Researcher: The target is an oxo-4-hydroxy-4-carboxy-5-ureidoimidazoline decarboxylase domain-containing protein from Saccharomycetaceae: MCLPDYSCFVESDNLTEQTKVIDDLFEPSYSILRFTLRDGMFMQNAKLHAKNYAEFIELIRSRLLNICNNTEQIGPSSRDVDHLADIVGAHPRLGESAKKLSASSKKEQQKLQNNNDPIEIREMIAKLNNAYEKKYPGLRFVVFVNGRSRPQIIRDMQRRIESGNSWFEEARIAINELCDIAQDRVSKGKLQSLKCKY

The starting nanobody, numbered sequentially along its chain, is: QVQLQESGGGLVQAGGSLRLSCAASGTLLELYAVGWYRQAPGKQREWVAGISTTGNTKYADFVKGRFTISRDNAKNTVFLQMNSLKPEDTAVYYCNRYLYADYRGEGPWGKGTQVTVSS

Predicted complex (target, then binder):
């Protein structure tokens, strides 16, 4: 993944190129754009206070967690419940077909895309995804895989489904996992050296 | 808190049948592969049979078609139908959840249910 230099990205007047950066980091979602690129006060704050993508992602983390906390206080009828669900639900299911994955998601799930898995294991992961989504409508099971094995991931899925966590507790976990994934994408990504195209 | 309750054991003559039950609380068995294990006095606990989350079954070689594992997810219960019992089947029987490819069992273990097969 190639990212423009951060100062070029954050100062750009090209919304299409800025959207591509957010899509590369967080998967495409209108709701994440609504809270970030399309929020003038958020972007003004980012220009003043974030020096690089890592700090920019931390501003996004704080904003999404604050929205989640505020939505929990107001109640589940808030439209922001739907927006949070849209942001989390943009992330592909664990074990998703490679044709449906972004380039970054393919690399992140590469160990889980081994076609040598017995059909029984693929069916188990699908059943666990369905169980999670039934318990937490609108959310998806998101985990920063980071080299963990299939047995470890399956055990994590089972624990999360059985946890007794509220929808909002799971949404906060998902937000943190999405942001950790975005940080990893930045650390492994190549920056376009020295040229701003904006 | 996870609790497993085994039942259905007892004294039976060789060639007889028993049906063991494993009821769980504090966990949803449907999310796990579930196995039956047995431990005879002085021996280590050994895996007997397993049933996957999707209903696929596997059996230890010594079963030789005599036992059938099944599950009722609505009741959060797993069963072991044991037919053609032999004196060497005498043991305390336990159920537990396990990960695929690792049949050792996740714990915690229940008290088990005693099966005694007389000659």
């Amino acid at each position: 993944m190639c990212l423009p230099d951060y100062s070029c990205f954050v100062e750009s007047d090209n919304l299409t190129e800025q959207t591509k950066v957010i899509d590369d980091l967080f998967e495409p979602s209108y709701s994440i754009l609504r809270f970030t690129l399309r929020d003038g006060m958020f972007m003004q704050n980012a220009k003043l206070h974030a020096k690089n993508y890592a700090e920019f992602i931390e501003l996004i983390r704080s904003r999404l967690l604050n929205i989640c906390n505020n939505t929990e206080q107001i109640g589940p009828s808030s439209r922001d419940v739907d927006h949070l669900a849209d942001i989390v639900g943009a992330h592909p299911r664990l074990g998703e077909s490679a044709k449906k994955l972004s380039a970054s998601s393919k690399k992140e799930q590469q160990k889980l895309q081994n076609n040598n898995d017995p059909i029984e294991i693929r069916e188990m992961i699908a059943k666990l995804n369905n169980a999670y989504e039934k318990k937490y409508p609108g959310l998806r099971f998101v985990v920063f895989v980071n080299g963990r094995s299939r047995p470890q991931i399956i055990r994590d899925m089972q624990r999360r489904i059985e946890s007794g966590n509220s929808w909002f507790e799971e949404a906060r976990i998902a937000i943190n996992e999405l942001c950790d994934i975005a940080q990893d994408r930045v650390s492994k990504g190549k920056l376009q050296s020295l040229k701003c195209k904006y | 808190q996870v609790q497993l309750q085994e039942s259905g054991g007892g004294l039976v003559q060789a060639g007889g049948s028993l049906r063991l039950s494993c009821a769980a609380s504090g966990t949803l068995l449907e999310l796990y592969a579930v196995g039956w294990y047995r431990q005879a006095p002085g021996k280590q606990r050994e895996w007997v049979a397993g049933i996957s989350t999707t209903g696929n079954t596997k059996y230890a070689d010594f079963v030789k078609g005599r036992f059938t594992i099944s599950r009722d997810n609505a009741k959060n219960t797993v069963f072991l139908q044991m037919n053609s019992l032999k004196p060497e089947d005498t043991a305390v029987y336990y159920c537990n959840r396990y990960l695929y490819a690792d049949y050792r069992g996740e714990g915690p273990w229940g008290k088990g249910t005693q099966v005694t097969v007389s000659s």

Modeller: All structures and effects here are computed predictions rather than measurements, and real binding may differ.

Researcher: The first mutant is T27A+L31Y, in the binder's CDR1 loop. T27 hydrogen-bonds to target E162, while L31 nestles against target L128, I161 and E162, its backbone bonding to Q158. What happens?

Modeller: Predicted affinity falls sharply, and the binder has no reliable placement. Alanine cannot make the side-chain hydrogen bond and tyrosine may be too bulky, so either swap could be responsible.

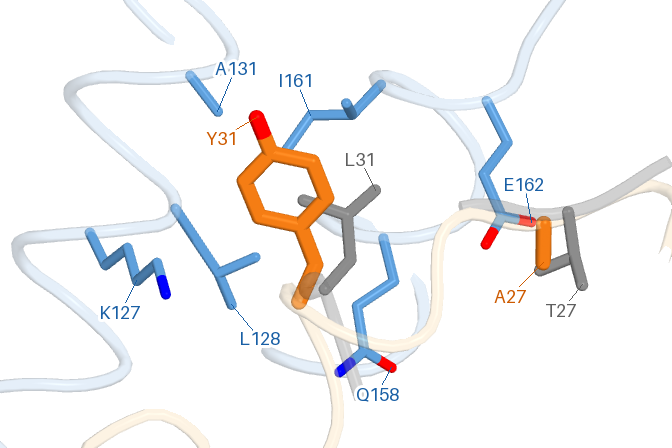
T27A+L31Y near target L128, I161 and E162, with old side chains gray, new ones orange and target residues blue. Only one of the repeated predictions is pictured each time, with dashes for its possible hydrogen bonds; some don't hold up in repeat predictions, and the text doesn't count them.

Researcher: What about L31D alone, at that same patch?

Modeller: The predicted effect is strongly negative, leaving the pose uncertain. Aspartate probably brings a charge against the target's hydrophobic L128 and I161, close to the acidic E162.

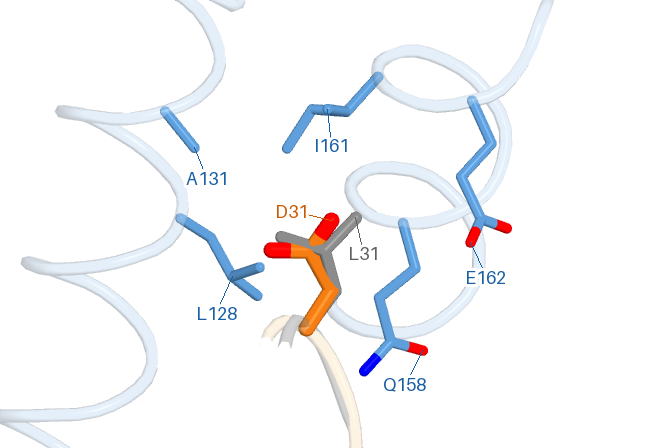
L31D laid onto the earlier pose, beside target L128, I161 and E162.

Researcher: In CDR3, L99 touches target P151 and Y100 touches target I121. How does L99R+Y100F fare?

Modeller: It is predicted to impair binding. R99 sits near target R155, where the positive charges likely repel, and F100 makes no lasting contact. The starting design remains the reference.

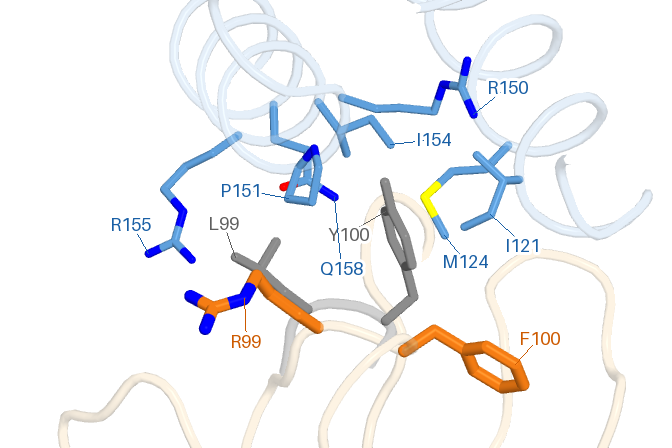
L99R+Y100F with target I121, P151 and R155.

Researcher: Binder S52 touches and hydrogen-bonds to target E120, and binder E106 forms a salt bridge with target R155. What does S52Y+E106S do?

Modeller: Predicted affinity falls. Y52 still rests against E120 but lacks the hydrogen bond, and S106 loses the bridge. Either missing polar interaction could account for it.

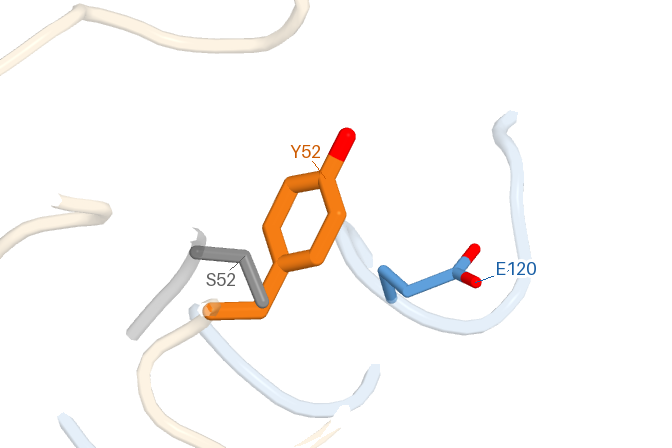
S52Y beside target E120.

Researcher: And L28K+E30Q? The backbone of L28 hydrogen-bonds to target E162, and E30 just grazes target K127.

Modeller: This pair is predicted to impair binding severely. No dependable pose emerges, so the contacts cannot say why.

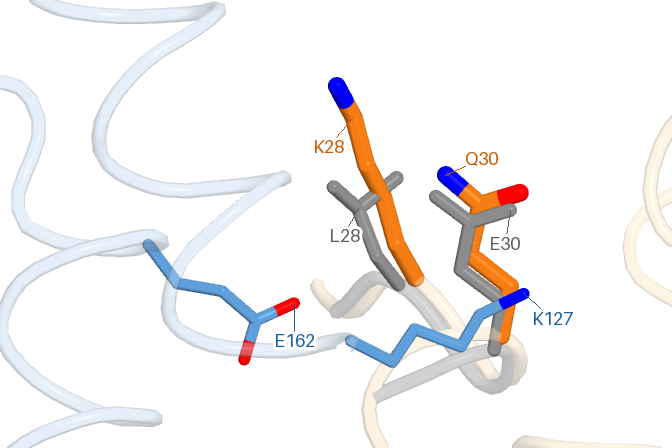
L28K+E30Q with target K127 and E162.

Researcher: L31F+N56Q changes the leucine beside target L128 and I161, plus a CDR2 asparagine that brushes target E120. What follows?

Modeller: A steep fall in predicted affinity, with the binder's position unresolved. Phenylalanine is hydrophobic too, so the patch may require leucine's size and shape, though N56Q could contribute.

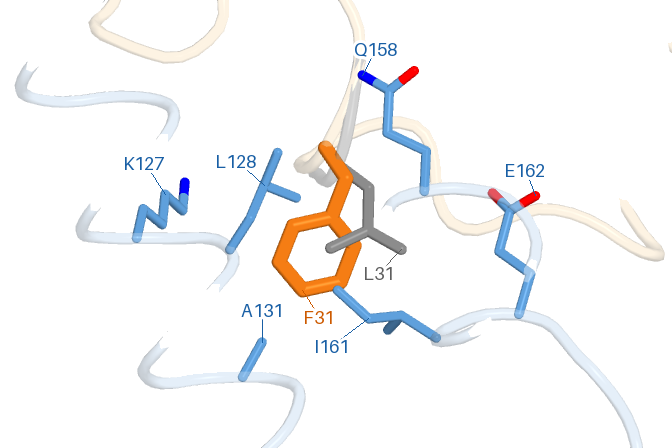
L31F among target L128, A131 and I161.

Researcher: What if that lightly touching asparagine changes alone, as N56R?

Modeller: Predicted affinity rises, and this mutant becomes the reference. R56 lies against target I119 and forms a salt bridge with target E123. Its reach and positive charge seem to suit this acidic stretch of helix, outweighing a lost hydrogen bond from the binder's T53 backbone to target K127.

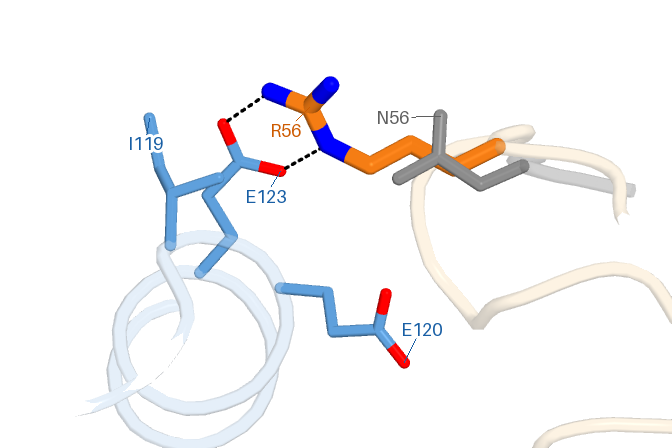
N56R with target I119, E120 and E123.

Researcher: Binder Y32 leans on target Q158 and E162, hydrogen-bonding to the latter. How does Y32L compare?

Modeller: Its predicted effect is strongly negative, and no pose is convincing. Leucine has neither the ring nor the hydroxyl, which suggests that hydrophobicity alone is insufficient against these polar residues.

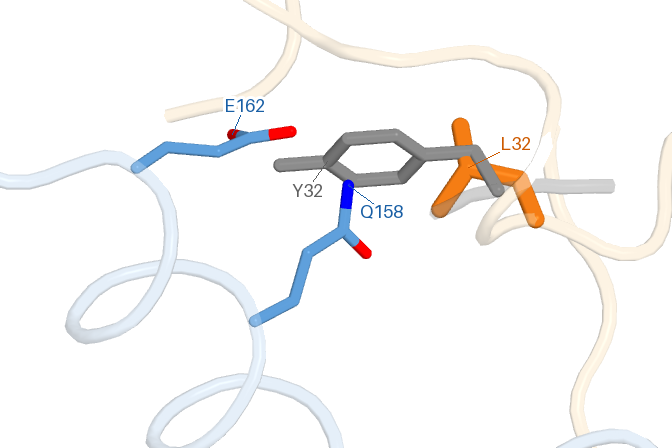
Y32L beside target Q158 and E162.

Researcher: Y32E+K58H replaces that tyrosine along with K58, which has a salt bridge to target E120. What is expected?

Modeller: Predicted affinity falls a long way, without a trustworthy placement. E32 might repel target E162, while histidine, usually uncharged, would be a poor partner for E120.

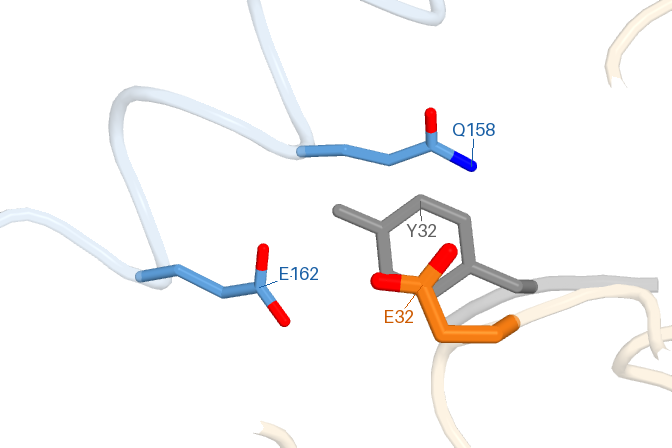
Y32E laid onto the earlier pose, near target Q158 and E162.

Researcher: Next is T54S+R97Y. T54 touches and hydrogen-bonds to target E123, and R97 in CDR3 hardly reaches target E162.

Modeller: The predicted effect is positive, so both swaps join N56R in the reference. S54 keeps threonine's contacts, Y97 has no consistent target contact, and binder L99 now meets target M124. Y97 might reshape CDR3, but this mutant cannot separate the swaps.

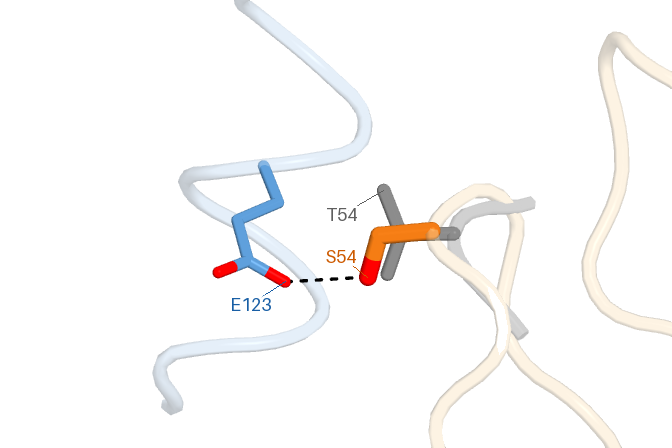
T54S beside target E123.

Researcher: Binder L99 now sits against target M124, P151, I154 and R155, and binder E106 still pairs with R155. What about L99Y+E106D?

Modeller: Those swaps are predicted to impair binding. Y99 retains only the R155 contact, and D106 loses the salt bridge. The ring may fit the hydrophobic patch poorly, and aspartate may be too short despite keeping the charge.

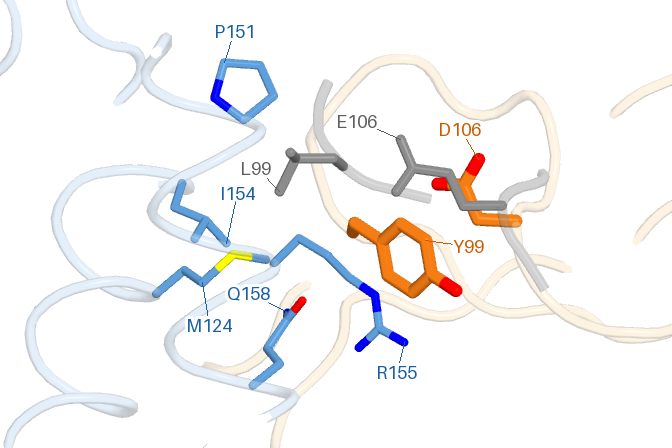
L99Y+E106D with target M124, P151, I154 and R155.

Researcher: How does L31E fare, where leucine still contacts target L128, I161 and E162?

Modeller: Predicted affinity falls drastically, and the binder cannot be placed with confidence. As with aspartate, a negative charge probably suits neither the hydrophobic neighbours nor E162.

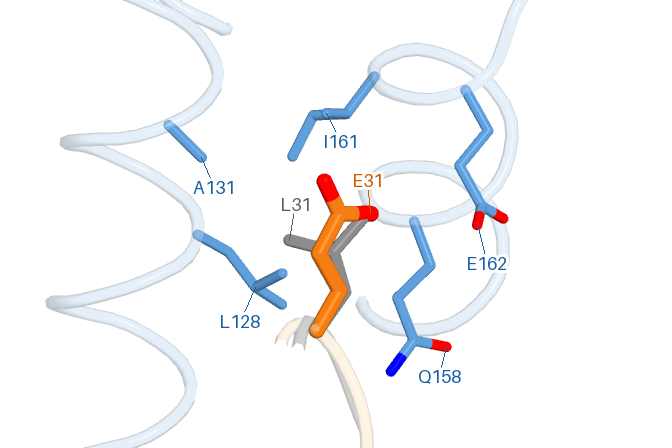
L31E laid onto the earlier pose, near target L128, I161 and E162.

Researcher: In CDR2, T53 touches target M124 and S54 hydrogen-bonds to target E123. What does T53I+S54W give?

Modeller: A large negative predicted effect, with no settled pose. The bigger side chains may crowd the target helix, and tryptophan removes the hydroxyl that serine and threonine share.

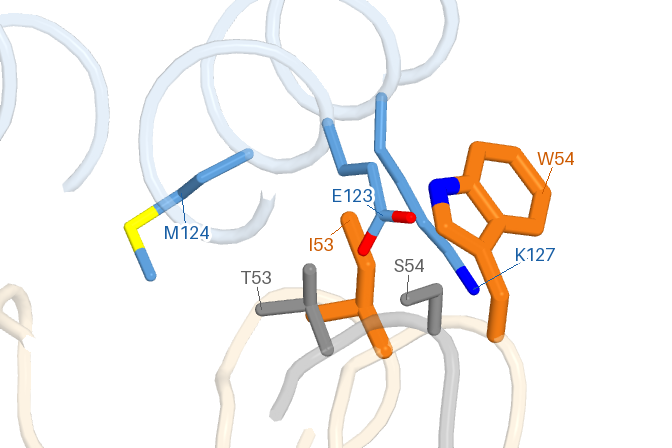
T53I+S54W with target E123, M124 and K127.

Researcher: And T27V+L28Y? Both old residues hydrogen-bond to target E162, L28 through its backbone.

Modeller: This mutant is predicted to improve binding and becomes the reference. V27 only skims E162, but Y28 keeps the backbone bond and settles against target I161 and E162. That added contact plausibly outweighs the lost threonine bond, although neither swap is seen alone.

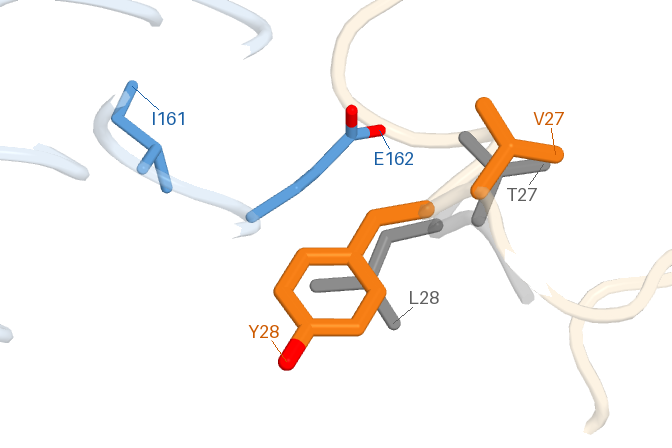
T27V+L28Y beside target I161 and E162.

Researcher: Binder Y97 has no persistent contact with the target. What happens with Y97R, restoring the original residue?

Modeller: Predicted affinity falls sharply. R97 has no stable target contact either, yet binder Y28 loses target I161 and binder L99 loses target M124. This single swap suggests that Y97 acts indirectly, perhaps by bracing CDR1 and CDR3, and it stays in the reference.

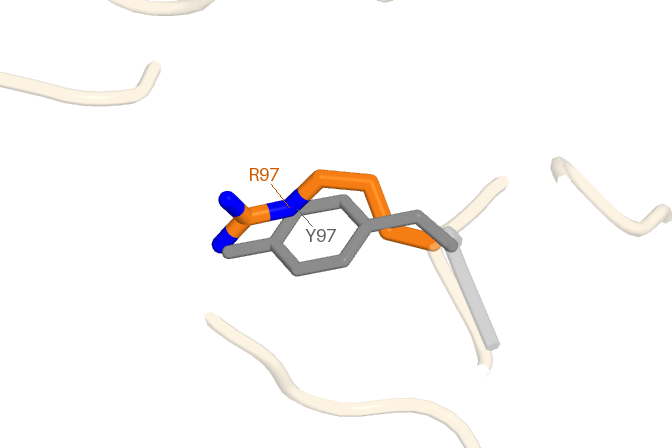
Y97R, with no target residue close enough to be drawn.

Researcher: Which design is best overall?

Modeller: T27V+L28Y+T54S+N56R+R97Y has a confidently modelled interface and is predicted to improve binding greatly over the start: QVQLQESGGGLVQAGGSLRLSCAASGVYLELYAVGWYRQAPGKQREWVAGISTSGRTKYADFVKGRFTISRDNAKNTVFLQMNSLKPEDTAVYYCNYYLYADYRGEGPWGKGTQVTVSS

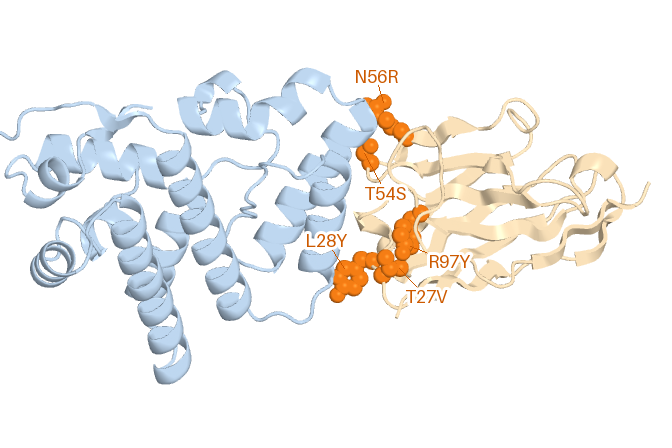
The whole final complex, with the target pale blue, the binder pale orange and side chains that differ from the start as orange spheres.

Researcher: What does this target want from a binder?

Modeller: In CDR1, the predictions favor leucine at 31 against target L128 and I161, tyrosine at 32 bonding to target E162, and tyrosine at 28 against I161, alongside valine at 27. In CDR2, they favor small side chains at 52 to 54, with positive R56 and K58 pairing with target E123 and E120, respectively.

In CDR3, they favor leucine at 99 against target M124, P151 and I154, tyrosine at 100 against target I121 and P151, and glutamate at 106 to reach target R155. Tyrosine at 97 appears to support the interface indirectly.

The clearest things to avoid are acids at binder position 31, leucine at 32 and a return to arginine at 97. Paired swaps also argue, less directly, against rings at 31, extra bulk at 52 to 54, arginine or tyrosine at 99, and shorter side chains at 106.